# Substitutions in a minibinder against a DUF302 protein

The target was a bacterial DUF302 domain-containing protein, or possibly one domain of it.

Target sequence: MEVAQDIVKKIFTGINFKDILNDLIKEIEMRNYMITRISNIDNILDRSNSGTGTDVKFRYYKIVEFCNLESCSQIISSNLLAGVFMPVKFVVYQPAGEDQIFISFLRPTAFARLFNSKKMIRIAKILEQDMHEVLEEIIF

Starting minibinder (66 residues): SELEQVKAAKLQHQQDSKALFRAINASGVFGEYIKTAEGDGEYNRLKQAAFAILDALMERQRQLEQ

Predicted starting complex, target first:
Amino acid sequence: MEVAQDIVKKIFTGINFKDILNDLIKEIEMRNYMITRISNIDNILDRSNSGTGTDVKFRYYKIVEFCNLESCSQIISSNLLAGVFMPVKFVVYQPAGEDQIFISFLRPTAFARLFNSKKMIRIAKILEQDMHEVLEEIIF
Amino acid sequence: SELEQVKAAKLQHQQDSKALFRAINASGVFGEYIKTAEGDGEYNRLKQAAFAILDALMERQRQLEQ
């Protein structure tokens, strides 16, 4: 498992953070996934660091978790330890002082290979293709 | 049941939208059109309409599950 090969990253310009987050959620939901959680890391760190003078490396940082019943149950049923990687997620962030927005994800096939399950790899490929398509459909 | 009908309609809409947008993006003629300012606007309007239909179906599903 290597960062350069197994973490997909796409860069967006000319769109504000709120709009790209909304588009990301809609593209996920259009493919029959459910958003299970959005973690507002930017809000948590802002509250913790208020008045401290700590350098914050990002203006926005959010984690969008999602799955559907079939993918989630089939992956976890293949090996209960796979829950360490489920639900799958996009990380959406904007570095401090930059107008570029980044969306990244760990390829499901990258973690699926840890479990020696052909069934899990097949499901992971479908999930990974959907995640690629989500990013390709975000337009500005 | 109405819930099952709404779930089926939602899935059909998701499948139809996925197929439609894939076809538009794969077409040479429409692919070049959506790169223009006018075509980009029309593509975005089409996508927003598809999202609105999905939102309505999801809301109806939530109501029926209560």

The site spanned two helical stretches of the target and their adjoining loops. One presented M30 among the charged K26, E27, E29 and R31. The other carried a run of acidic residues from D130 to E137 and led into the C-terminal tail.

All structures and outcomes were predicted computationally, not measured by experiment. Each variant was compared with the template, meaning the best design up to that point.

## 1. F51→V

F51, in binder helix 3, lay against target K26, E27 and M30. Valine was strongly disfavored by the calculation, and the variant could not be placed reliably on the target. A short, branched side chain probably could not cover the surface that the ring had spanned.

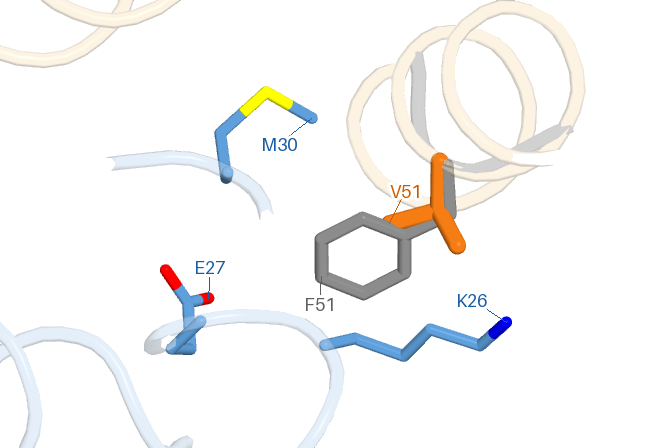
F51→V overlaid on the template's pose, with the old side chain in gray, the new one in orange and target K26, E27 and M30 in blue. Dashes in these pictures mark polar contacts in a single prediction; some don't hold up in repeat predictions, and the text doesn't count them.

## 2. N25→R

N25, in binder helix 1, was hydrogen-bonded to target E137. With arginine, predicted affinity increased greatly, and this variant became the template. R25 rested on target E136 and formed salt bridges with E136 and E137, although binder K47 lost its hydrogen bond to the E137 backbone. A long, positive side chain appeared to suit this acidic patch.

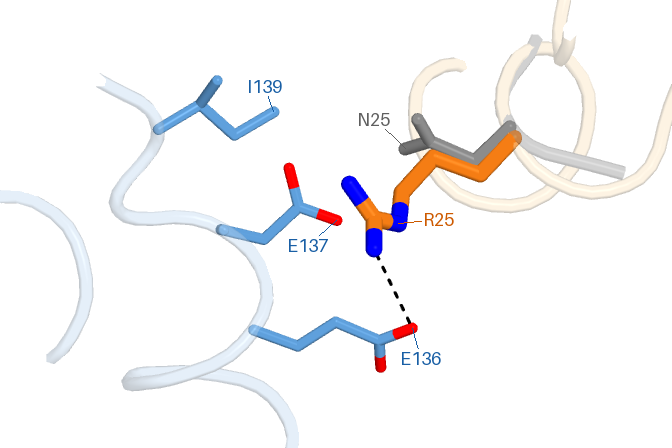
N25→R with target E136, E137 and I139.

## 3. L11→F

L11, in binder helix 1, only grazed target N32. Phenylalanine left the ranking about the same and was not kept. The ring was just as marginal a neighbor of N32, suggesting that this position lay at the rim of the interface.

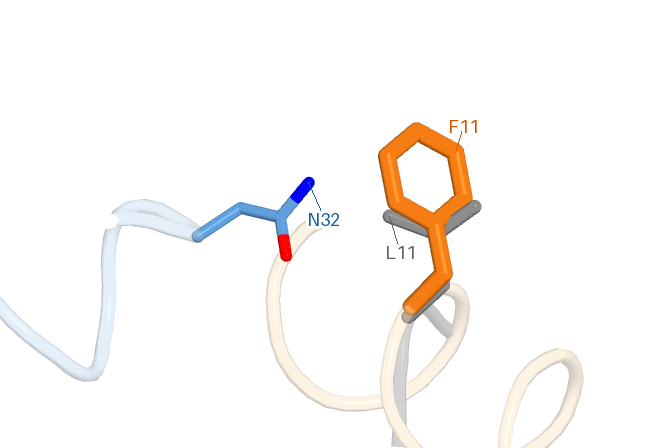
L11→F with target N32.

## 4. K47→A

K47, in binder helix 3, ran alongside target E27 and formed salt bridges with E27 and E137. Alanine was predicted to be very harmful, and no dependable model of the complex emerged. The lysine likely tied the two acidic stretches of the site together, which a methyl group could not do.

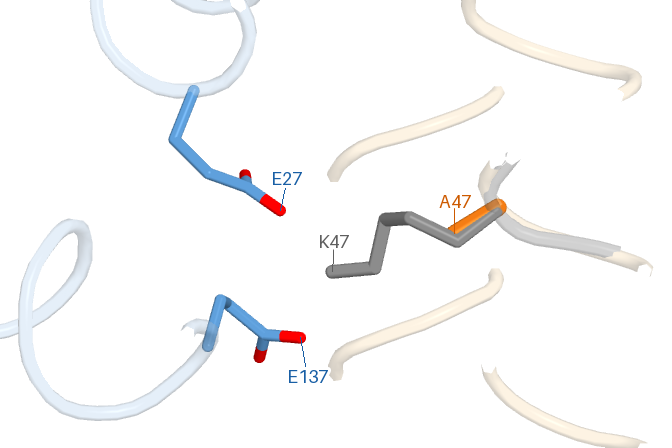
K47→A overlaid on the template's pose, with target E27 and E137.

## 5. D40→K

D40, in binder helix 3, made only glancing contact with target I139. Lysine was predicted to strengthen binding and was carried forward. K40 lay against target F140 and hydrogen-bonded to its backbone. Binder I34 also settled against target I139, and binder N44 gained a hydrogen bond to the I139 backbone. Longer reach may have helped secure the tail, as may a positive charge near the target's C-terminus.

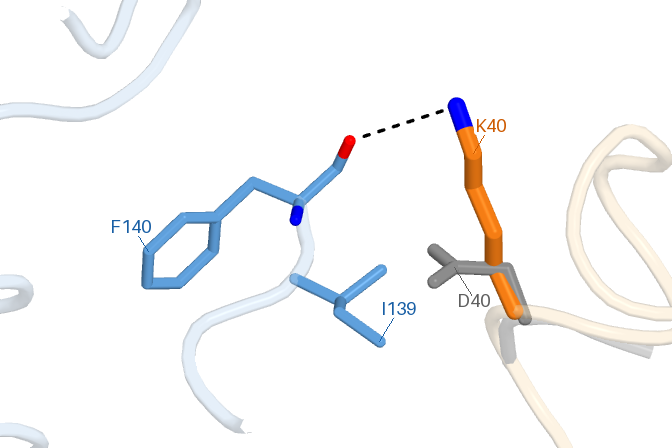
D40→K with target I139 and F140.

## 6. M58→W

M58, in binder helix 3, leaned on target E29. The tryptophan variant ranked lower. W58 kept no consistent contact with the target, perhaps because a rigid ring could not follow the path of the flexible methionine.

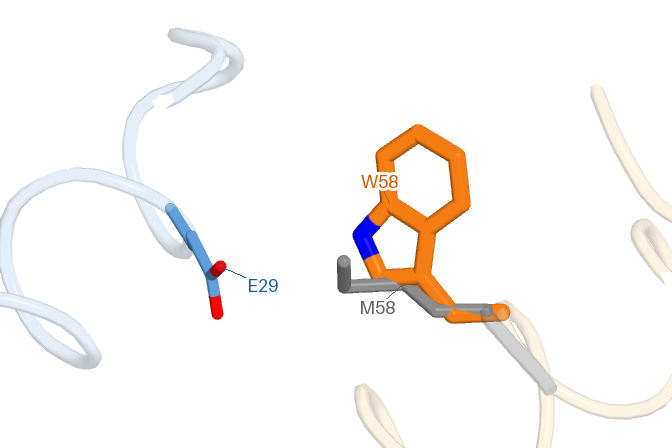
M58→W with target E29.

## 7. L54→T

L54, in binder helix 3, sat against target E29 and M30. Predicted affinity decreased with threonine. T54 touched the same residues, but other contacts shifted: binder Q14 moved from target E29 and M30 toward R31, binder K18 paired with target D130, and binder N44 released the tail. A smaller, more polar residue probably covered M30 less well, and threonine also tends to fit helices poorly.

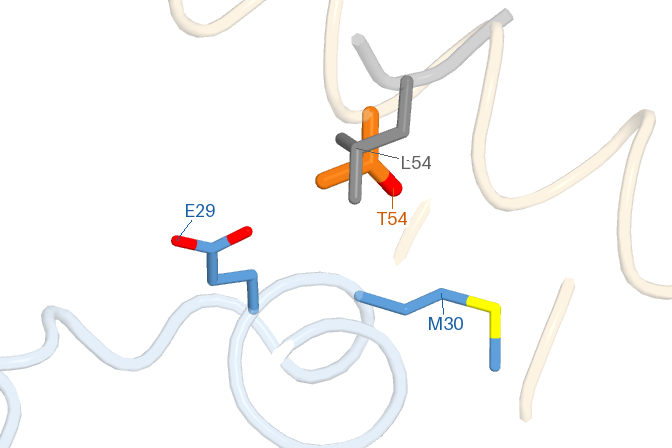
L54→T with target E29 and M30.

## 8. D55→F

D55, in binder helix 3, formed a salt bridge with target K26 while lying near the negative target E29. Phenylalanine was disfavored by the calculation. It found no lasting partner, so the pairing with K26 seemed to be worth more than any relief from repulsion by E29.

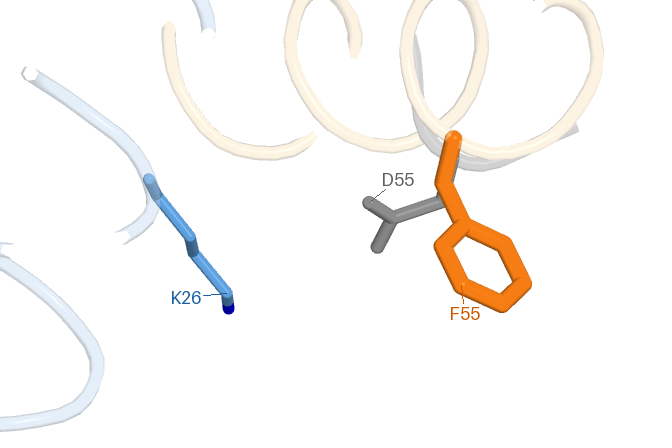
D55→F with target K26.

## 9. D55→R

This substitution reversed the charge of binder D55, the partner of target K26 and neighbor of E29. The variant ranked far lower. R55 placed a positive charge beside K26. Binder I34, N44 and M58 lost contacts, although binder K18 gained a salt bridge with target D130. Turning attraction into repulsion could explain why arginine fared worse than phenylalanine.

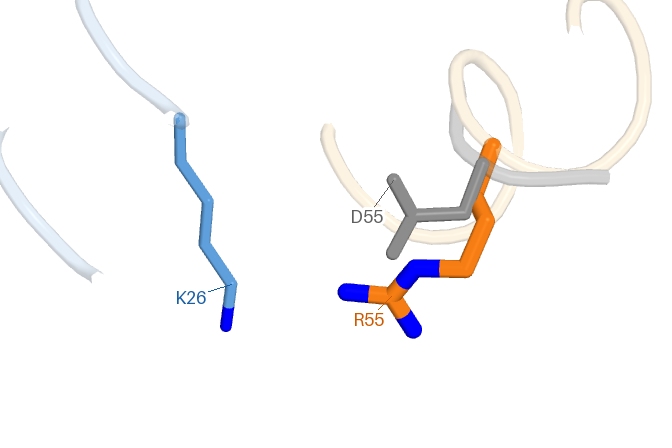
D55→R with target K26.

## 10. Q14→R

Q14, in binder helix 1, hydrogen-bonded to the backbone of target E29 and nestled against M30 and N32. Arginine was predicted to weaken binding severely. The calculation gave no trustworthy placement, so contacts could not show why. The large, charged group may have been hard to accommodate so near the target's backbone.

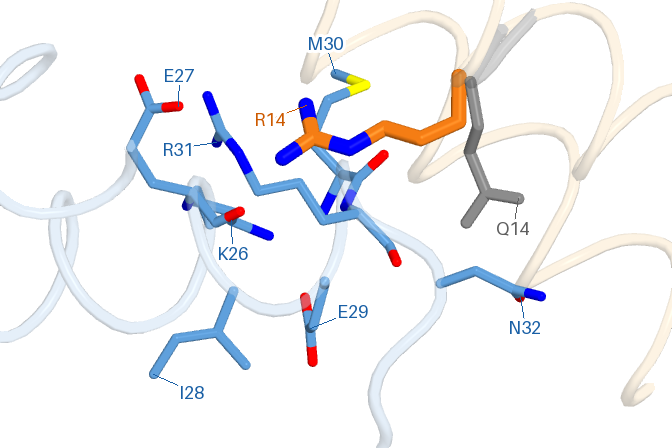
Q14→R overlaid on the template's pose, with target residues K26 through N32.

## 11. K18→L

K18, in binder helix 1, had paired with target D130 in the starting design but had no stable partner in the current template. Leucine was favored by the calculation and entered the template. L18 packed against target M30 and R31, probably extending the nonpolar cover over the methionine. That apparently outweighed a new approach between the positive charges of binder R22 and target R31.

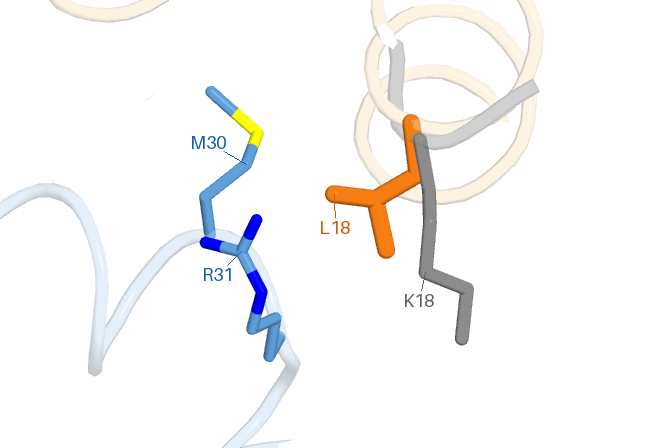
K18→L with target M30 and R31.

## 12. R25→P

Binder R25 lay on target E136, hydrogen-bonded to its backbone and formed a salt bridge with E137. Proline was predicted to be harmful. P25 made no persistent contact and binder I34 left target I139, though binder K47 regained its hydrogen bond to the target E137 backbone. Besides removing the charge, proline may have distorted helix 1.

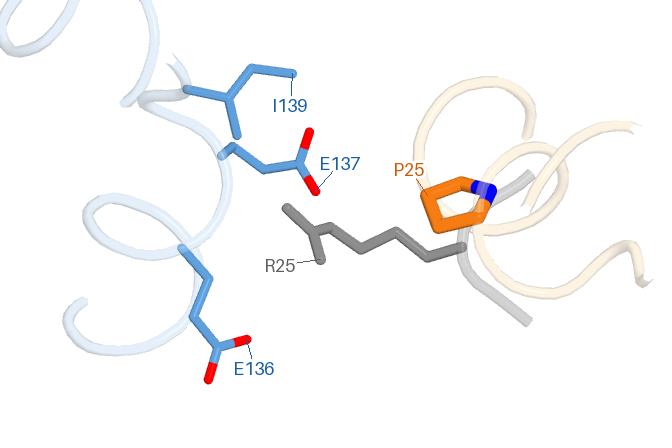
R25→P with target E136, E137 and I139.

## 13. L11→A

Binder L11, which brushed target N32, was shortened to alanine. The substitution was predicted to be harmless but offered no gain, so leucine stayed. A11 had no regular contact with the target. Together with the phenylalanine result, this suggested that position 11 contributed little.

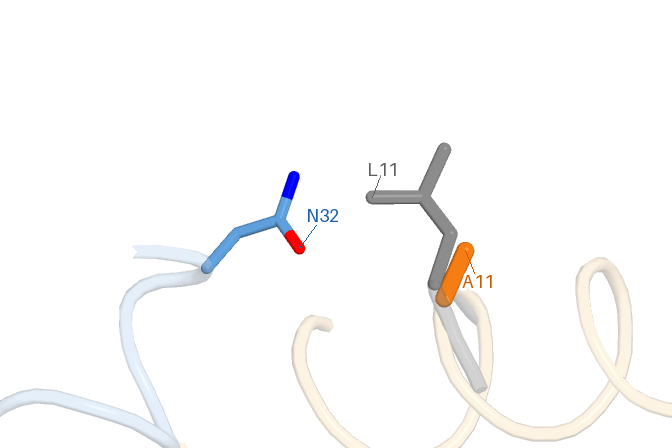
L11→A with target N32.

## 14. L18→A

Binder L18 rested on target M30 and R31. With alanine, predicted affinity decreased. A18 no longer engaged the target, and binder N44 lost its hydrogen bond to the tail, while binder R22 moved clear of target R31. Leucine's advantage therefore seemed to involve its own packing, beyond simply removing the lysine's charge.

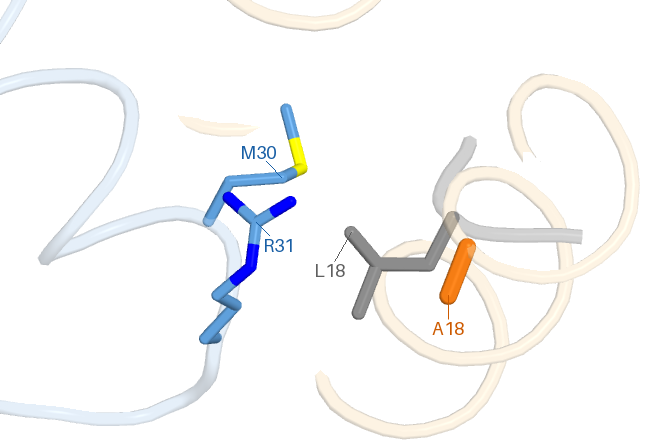
L18→A with target M30 and R31.

## 15. K47→L

Binder K47, which bridged target E27 and E137, was replaced by leucine. The variant ranked far below the template, and its position on the target was uncertain. Since leucine's extra bulk did not avoid the outcome seen with alanine, a positive charge at the end of a long chain was probably what mattered.

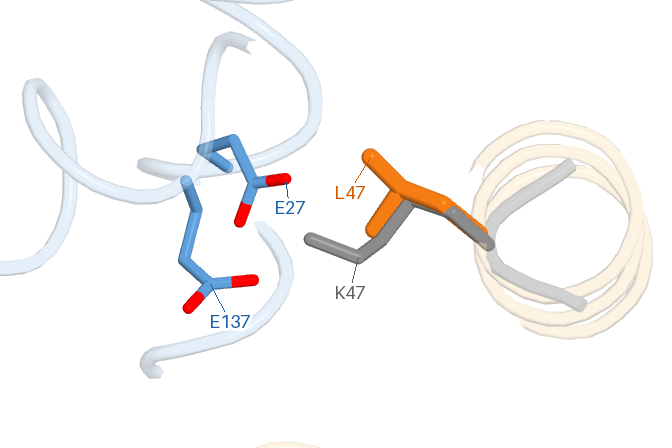
K47→L overlaid on the template's pose, with target E27 and E137.

## 16. Q14→M

Binder Q14 touched target M30 and N32 and hydrogen-bonded to the E29 backbone. Methionine left predicted affinity essentially unchanged and was not adopted. M14 preserved the packing without the hydrogen bond, implying that a slim, flexible shape could suffice here.

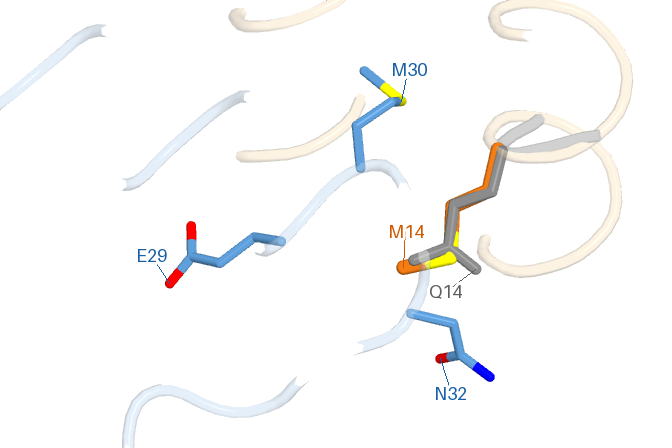
Q14→M with target E29, M30 and N32.

## 17. Q14→Y

Tyrosine replaced the same binder glutamine, beside target E29, M30 and N32. It was heavily disfavored by the calculation. Y14 still touched M30 and N32 but lacked the backbone hydrogen bond. Binder L18 came away from M30, and binder N44 from the tail. Methionine had managed without that bond, so the likelier cause was the bulky ring displacing neighboring contacts.

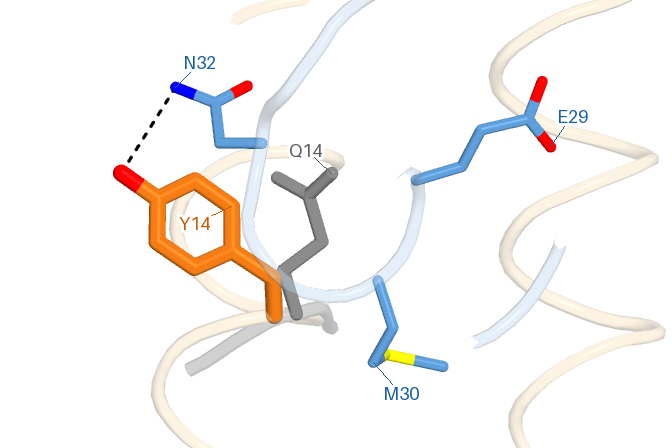
Q14→Y with target E29, M30 and N32.

## 18. M58→K

Binder M58, lying against target E29, was changed to lysine. The variant ranked about level with the template, and methionine was retained. K58 formed a salt bridge with E29, which appeared to be an even trade for the packing it replaced.

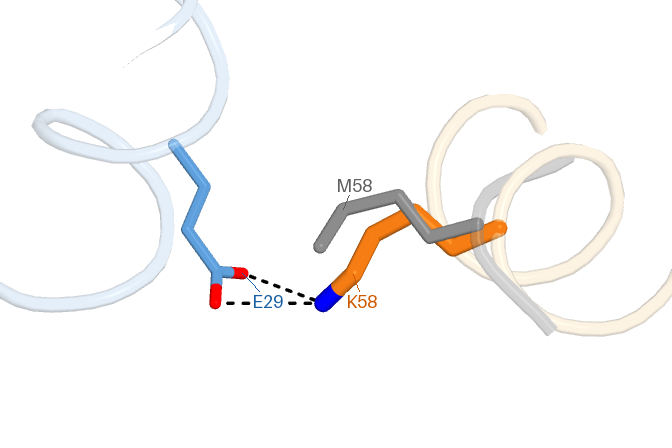
M58→K with target E29.

## The highest-ranked design

The best design combined N25→R, D40→K and K18→L. It ranked far higher than the start, and its interface was predicted with confidence.

Final sequence: SELEQVKAAKLQHQQDSLALFRAIRASGVFGEYIKTAEGKGEYNRLKQAAFAILDALMERQRQLEQ

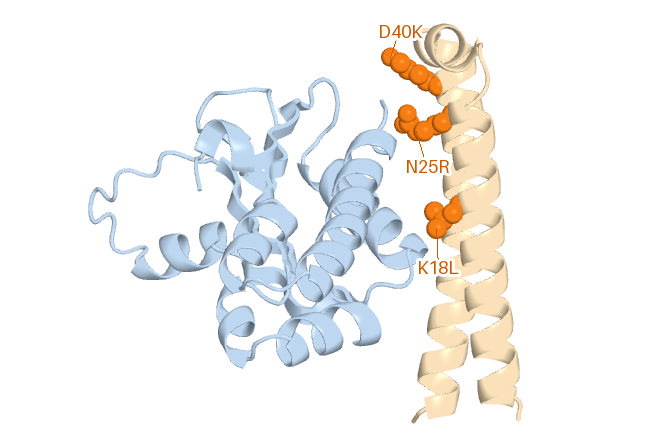
The final complex, with the target in pale blue, the binder in pale orange and the side chains that differ from the start as orange spheres.

## What the target wanted from a binder

The predictions favored nonpolar cover around target M30, supplied by an aromatic ring at binder position 51 and leucines at 18 and 54. A smaller side chain ranked lower at each. At nearby binder position 14, a slender glutamine or methionine was preferred to arginine or tyrosine.

Around this patch, the predictions favored complementary charges: binder K47 between target E27 and E137, binder R25 against target E136 and E137, and a negative binder D55 facing target K26. Lysine was preferred to aspartate at binder position 40, beside the target's tail. Binder S17, R22, I34, Y43 and N44 also made contacts but were not varied.

Binder position 11 tolerated both larger and smaller residues, and position 58 accepted flexible methionine or lysine but not tryptophan. The calculation argued against proline at binder position 25, and most strongly against shrinking F51, removing the charge of K47, putting bulky residues at 14 or placing a positive charge at 55.